# Fitting a nanobody to a DUF1878 family protein

A protein surface that mixes hydrophobic side chains with charged ones poses a chemical problem: covering the former releases water favorably, while covering the latter strips away water that they would rather keep. The site considered here, formed by helices and loop residues of a DUF1878 family protein from Bacillaceae, is such a surface.

Target sequence: MDDLLRRVEKLEYYQRLMLELMPGHTTLFYREVMKAGLDEEDVRAFFQLCEGLNNKCQKQKAEGFVYFTPLFKEFERRIDRRLTVERVIEGCLNQGLYPSLMTQLRKCL

Starting nanobody (VHH) sequence: QLQLVESGGGLVQAGGSMRLSCAASRDIVLYTMGWHRQAPGKQRELVAKIQGGNPSYADSVKGRFTISRDNTKNTVYLQMNSLKVEDTAVYYCAAESLFSGRLYWGQGTQVTVSS

The two are predicted to dock like this:
Amino acid sequence: MDDLLRRVEKLEYYQRLMLELMPGHTTLFYREVMKAGLDEEDVRAFFQLCEGLNNKCQKQKAEGFVYFTPLFKEFERRIDRRLTVERVIEGCLNQGLYPSLMTQLRKCL
Amino acid sequence: QLQLVESGGGLVQAGGSMRLSCAASRDIVLYTMGWHRQAPGKQRELVAKIQGGNPSYADSVKGRFTISRDNTKNTVYLQMNSLKVEDTAVYYCAAESLFSGRLYWGQGTQVTVSS
């Protein structure tokens, strides 16, 4: 038990060191996840939110919508409070995650 | 343990279309889902993958194949149009876990394109 805890603490320390060694000028979503302490279930909830909003965004664009502030407000309202909306949008774009949705959300910043 | 079951393969004429399905035994939102293929005597190659609503394709299939995902059915699809004889292969569904990196494979489905 104590040996396992020591190993986990060492891995967490190495993770922090690796984050400091990564180039910090490019915003990345997975870096925001690690910095905010999100776990697998938190990321699942985020991707499920994005799946739903991405589908809604594509449907609205096909119907001729040009106004997406309500979609942005829903994203802002439902995103995990440990995450910063602007950084998440930019991080997802830099990693190619939900690019259609995130492009529209960026226009609302 | 994630299980993947492919369906939809078979015989099709060149120029035709076919849709492959891959049913997953659990939620796939945290996986990169993909299709690979292996022609006789060749190495298995990536055909298409999708993560976070972002599909990508091998150059040999761009414009002809479309990967999509239905999260509510835990299913990924490969729509194959304008099929060529060289598309003949066993097609495998693959899932790579975002967090663990663990890779899961289906058993494969045969696609045969006749001239």

All structures and effects on binding come from computer modelling of the interface, not from measurement. Each design makes one mutation in the template, meaning the best design so far, and is compared with it. Residues are numbered sequentially along each chain, not by an antibody scheme.

## D27Y

Q: Binder Asp27 lies in CDR1, the first of the variable loops. Its contacts are unknown because the starting design cannot be placed reliably on the target. What does tyrosine do here?

A: Predicted affinity is lower, so the starting design remains the template. The pose is still uncertain and offers no structural explanation.

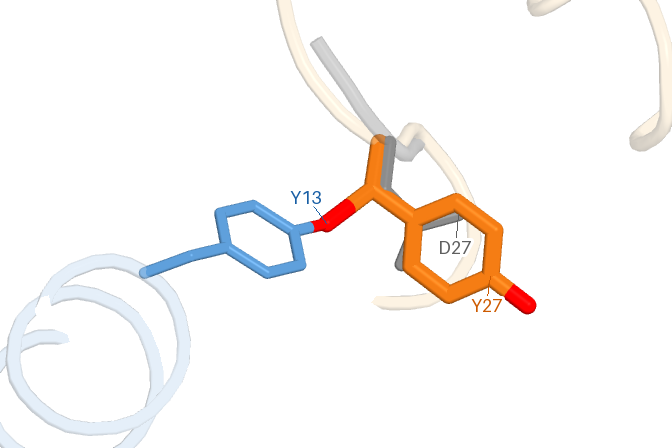
D27Y near target Tyr13, with the old binder laid onto the new pose, the old side chain in gray, the new one in orange and the target residue in blue. Only one of the repeated predictions is pictured each time, with dashes for its possible hydrogen bonds; the discussion ignores those that don't recur across predictions.

## V29I

Q: Binder Val29, also in CDR1, likewise has no contacts that can be trusted. How does isoleucine, one carbon larger, compare?

A: It comes out ahead in the prediction, and V29I enters the template. The binder now takes a defined pose, with Ile29 resting against target Phe47 and Gln48. The extra carbon probably improves hydrophobic contact with the aromatic ring.

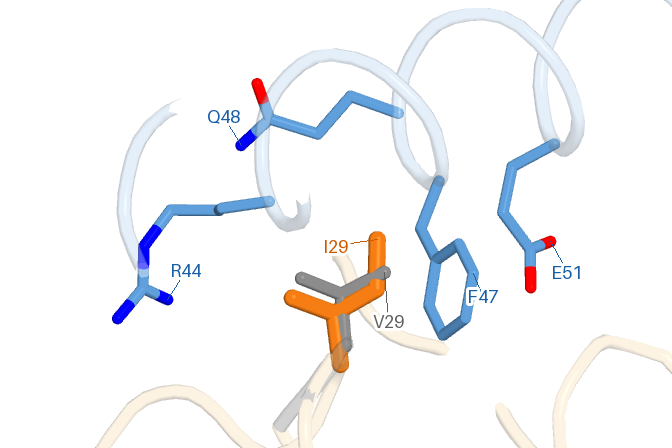
V29I with target Arg44, Phe47, Gln48 and Glu51.

## I29M

Q: Binder Ile29 touches target Phe47 and Gln48. What happens when it becomes methionine?

A: The design falls behind in the prediction, and Ile29 stays. With no dependable pose, the new contacts cannot be read. Since isoleucine outranks both the shorter valine and the flexible, unbranched methionine, size and shape both seem to matter.

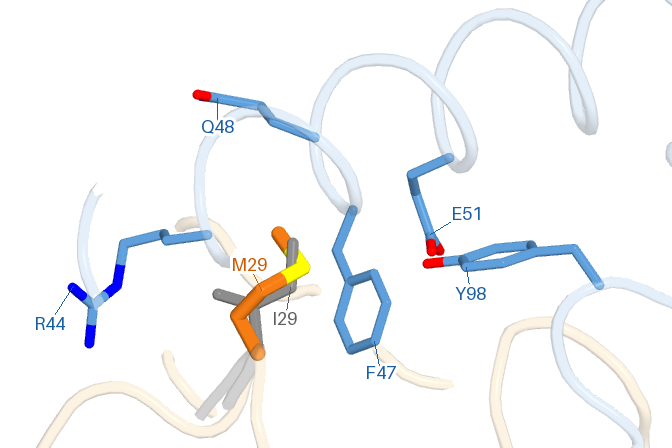
I29M with target Arg44, Phe47, Gln48, Glu51 and Tyr98.

## D27N

Q: In the current template, binder Asp27 forms a salt bridge with target Arg44. What is the effect of asparagine, similar in shape but neutral?

A: The mutation lowers predicted affinity and is dropped. The binder's placement becomes uncertain. A plausible cause is that an amide cannot supply the carboxylate's attraction to a positively charged arginine.

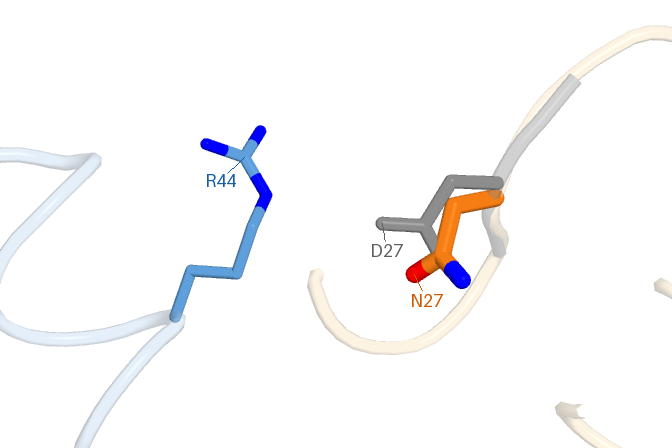
D27N with target Arg44.

## G52F

Q: Binder Gly52, in CDR2, makes a backbone-to-backbone hydrogen bond with target Tyr98. How does phenylalanine fare in its place?

A: Predicted affinity is far lower, and the template keeps glycine. No reliable pose emerges. Where two backbones approach this closely, there may be no room for a ring.

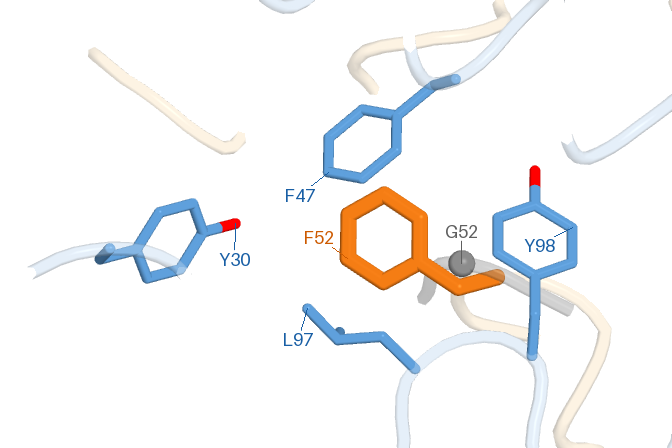
G52F with target Tyr30, Phe47, Leu97 and Tyr98.

## G52A

Q: Binder Gly52 has no side chain to accompany its hydrogen bond to target Tyr98. What follows from giving it alanine's methyl group?

A: Predicted affinity is higher, and G52A is carried forward. Ala52 keeps the backbone bond and nestles against target Phe47, Leu97 and Tyr98. The methyl probably fills a small hydrophobic space and may also stiffen the loop. This apparently outweighs two lost contacts: binder Ile29 with target Gln48, and binder Gln51 with target Leu97.

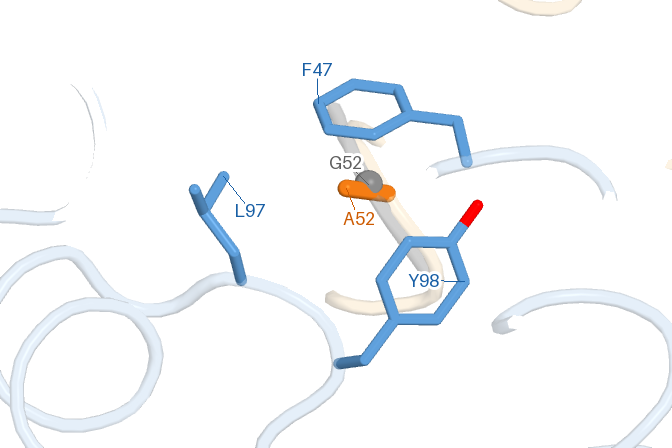
G52A with target Phe47, Leu97 and Tyr98.

## A52V

Q: Binder Ala52 meets target Phe47, Leu97 and Tyr98 and bonds to the backbone of the last. How does valine compare?

A: It comes out far behind in the prediction, so Ala52 stays. Val52 has the same partners and the same backbone bond, but contacts shift elsewhere. Binder Asn54 leaves target Pro99, binder Arg69 loses its salt bridge to target Glu51, and binder Phe99 picks up target Asp39. The branched side chain may push the binder out of position, which would fit a space that admits little more than a methyl.

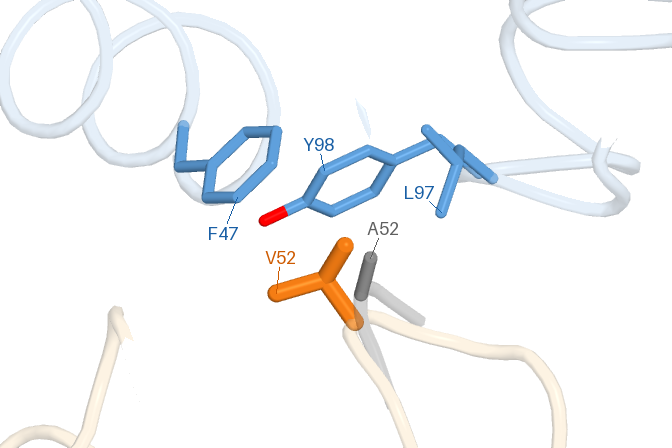
A52V with target Phe47, Leu97 and Tyr98.

## N54S

Q: Binder Asn54, in CDR2, hydrogen-bonds to the backbone of target Gly96 and lies against that residue and target Pro99. What does serine do here?

A: Serine gives lower predicted affinity and is not kept. Only the contact with target Pro99 survives. Although its hydroxyl can form hydrogen bonds, serine is probably too short to reach the target backbone.

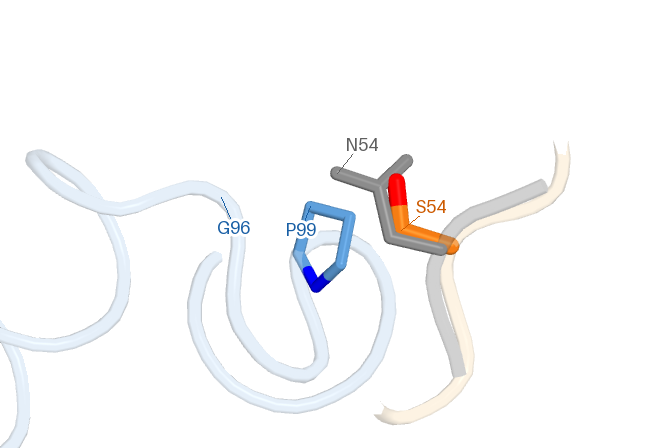
N54S with target Gly96 and Pro99.

## D27K

Q: Binder Asp27 pairs with target Arg44. What happens with lysine at this position?

A: Predicted affinity drops sharply, and the template is unchanged. Lys27 only grazes target Gln48. The pairing with target Arg44 is gone, as is the salt bridge from binder Arg69 to target Glu51. Reversing the charge likely turns attraction into repulsion, which would explain why lysine costs more than neutral asparagine.

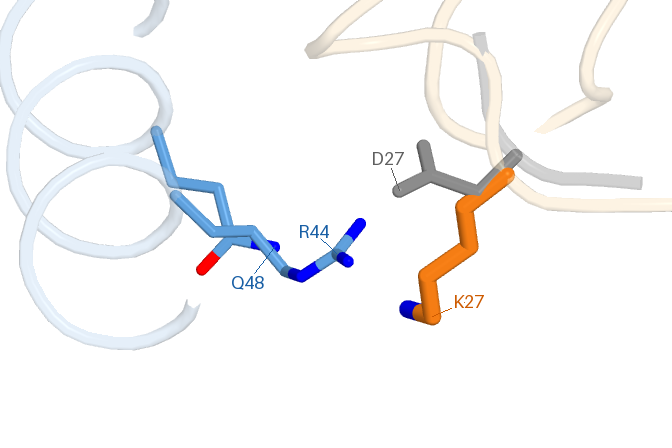
D27K with target Arg44 and Gln48.

## N54W

Q: Binder Asn54 contacts target Gly96 and Pro99, with a hydrogen bond to the glycine's backbone. How does the broad ring system of tryptophan fare?

A: This design trails far behind in the prediction, and Asn54 remains. The pose is too uncertain to assign contacts. Tryptophan may be too bulky for this spot and unable to reproduce the amide's hydrogen bond.

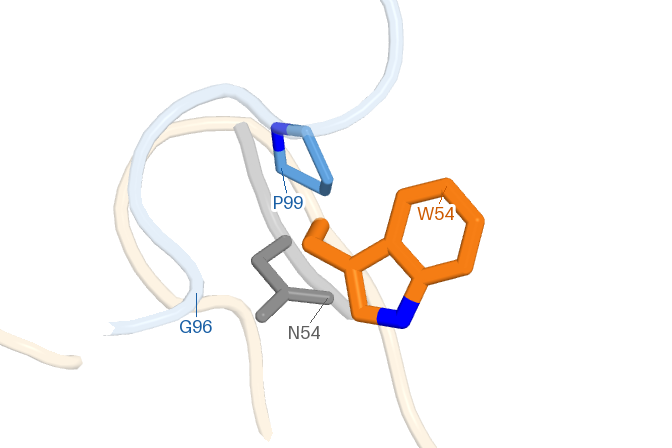
N54W with target Gly96 and Pro99.

## Q51F

Q: Binder Gln51, in CDR2, makes only glancing contact with target Tyr30 and Gly96. What is the effect of phenylalanine?

A: The mutation raises predicted affinity and joins the template. Phe51 lies against target Phe47 and Leu97, probably covering these hydrophobic side chains better than a polar amide can. The salt bridge between binder Arg69 and target Glu51 disappears here too, so its loss alone is unlikely to explain the results for A52V and D27K.

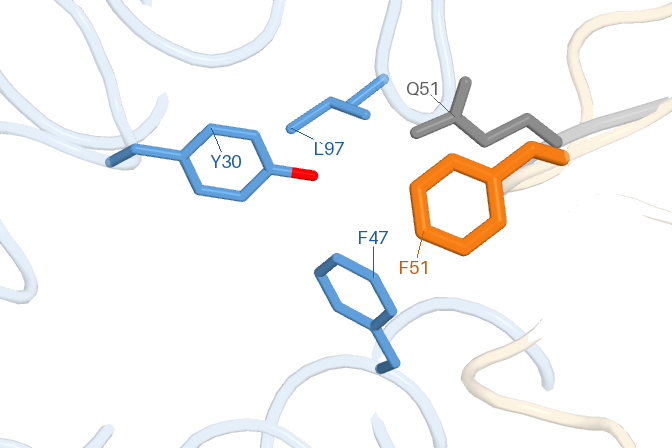
Q51F with target Tyr30, Phe47 and Leu97.

## L30R

Q: Binder Leu30, in CDR1, sits among target Glu40, Val43, Arg44 and Phe47. How does arginine behave in these mixed surroundings?

A: Predicted affinity is much lower, so leucine is retained. Arg30 loses leucine's close contacts and brings its positive charge near target Arg44. Repulsion and poorer hydrophobic burial probably both contribute, and a new contact between binder Leu98 and target Phe47 does not compensate.

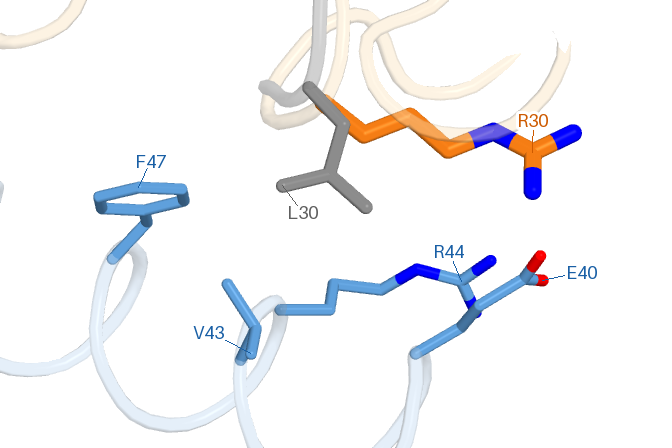
L30R with target Glu40, Val43, Arg44 and Phe47.

## F99N

Q: Binder Phe99, in CDR3, leans on target Glu40 and Val43. What happens when it becomes asparagine?

A: The design comes out behind in the prediction, and Phe99 stays. Asn99 touches target Glu40 and hydrogen-bonds to it but no longer reaches target Val43. That bond must compete with water and is probably worth less than the nonpolar contact given up.

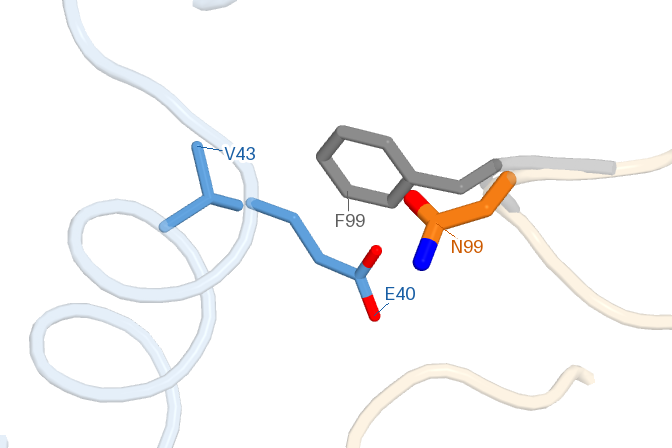
F99N with target Glu40 and Val43.

## D27W

Q: Binder Asp27 holds its salt bridge to target Arg44 in this template as well. How does tryptophan compare?

A: Predicted affinity is lower, and the mutation is set aside. Trp27 rests against target Arg44 and Gln48, while binder Leu30 loses touch with target Glu40. Aromatic rings can interact well with arginine, but every substitution tried here suggests that a negative charge serves better.

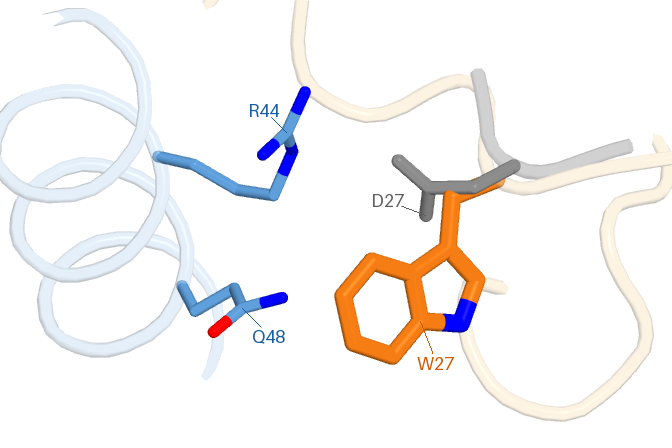
D27W with target Arg44 and Gln48.

## G53Y

Q: Binder Gly53, in CDR2, lightly brushes target Asn54, Tyr98 and Pro99. What does a tyrosine side chain do here?

A: It puts the design behind in the prediction, so glycine remains. Tyr53 hydrogen-bonds to target Glu51 and contacts target Glu51, Asn54 and Tyr98, and binder Leu98 gains target Phe47. Meanwhile, binder Leu30 parts from target Glu40, and binder Asn54 from target Pro99. These gains and losses do not clearly explain the result. The loop may depend on a backbone shape that glycine adopts more easily.

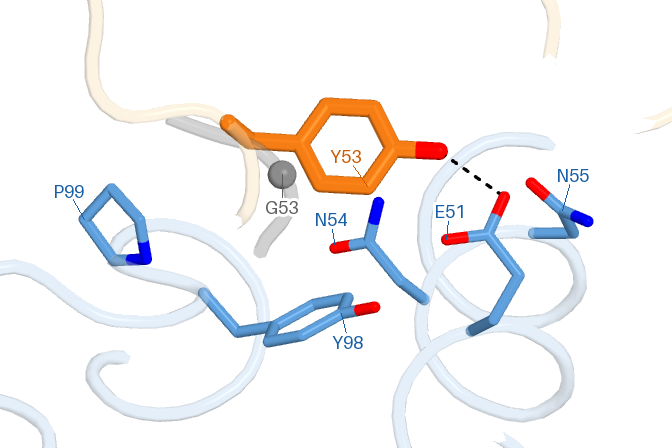
G53Y with target Glu51, Asn54, Asn55, Tyr98 and Pro99.

## N54Y

Q: Binder Asn54 bonds to the backbone of target Gly96 and touches both it and target Pro99. How does tyrosine fare in its place?

A: Predicted affinity is far lower, and the template keeps Asn54. Tyr54 still meets target Pro99 but loses target Gly96 and the hydrogen bond. Together with serine and tryptophan, this suggests that losing the bond is costly and that added bulk costs more still.

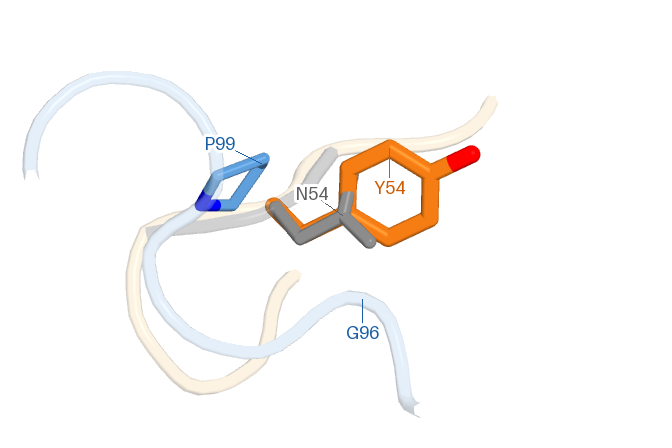
N54Y with target Gly96 and Pro99.

## V29I/Q51F/G52A

The best design overall carries V29I/Q51F/G52A. Its predicted affinity is far higher than that of the start, and its interface is modelled with moderate confidence.

Final nanobody sequence: QLQLVESGGGLVQAGGSMRLSCAASRDIILYTMGWHRQAPGKQRELVAKIFAGNPSYADSVKGRFTISRDNTKNTVYLQMNSLKVEDTAVYYCAAESLFSGRLYWGQGTQVTVSS

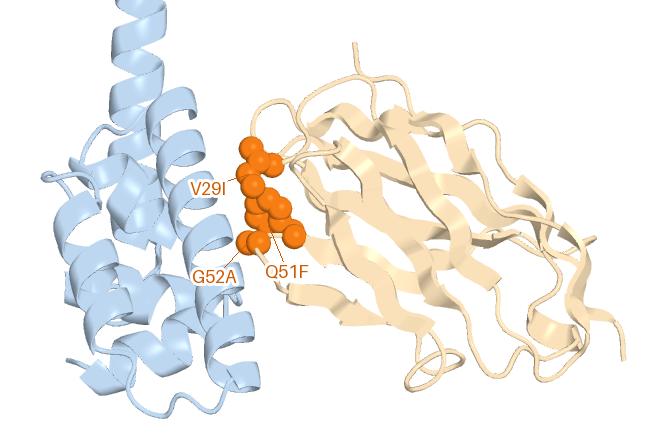
The whole final complex, with the target in pale blue, the binder in pale orange and the side chains of V29I/Q51F/G52A as orange spheres.

## What this target wants from a binder

The predictions favor well-fitted hydrophobic side chains around target Phe47 and Leu97. On the binder, that means isoleucine at 29, leucine at 30 and phenylalanine at 51. Binder position 52 does best with alanine, which offers a small nonpolar group while keeping the backbone bond to target Tyr98. In CDR3, binder Phe99 extends the interface over target Glu40 and Val43.

Two polar partnerships are also favored: the negative charge of binder Asp27 opposite target Arg44, and the amide of binder Asn54 at the backbone of target Gly96. In the final model, binder framework residue Asn71 also hydrogen-bonds to target Glu51, and binder Leu98 touches target Tyr30, though no mutation tests either.

The predictions weigh most heavily against positive charge at binder positions 27 and 30, side chains larger than alanine at 52, and aromatic rings at 54. They also prefer glycine to tyrosine at binder position 53, despite tyrosine's added contacts. At this site, a larger side chain appears to help only where it fits the available space and leaves the favored polar partnerships intact.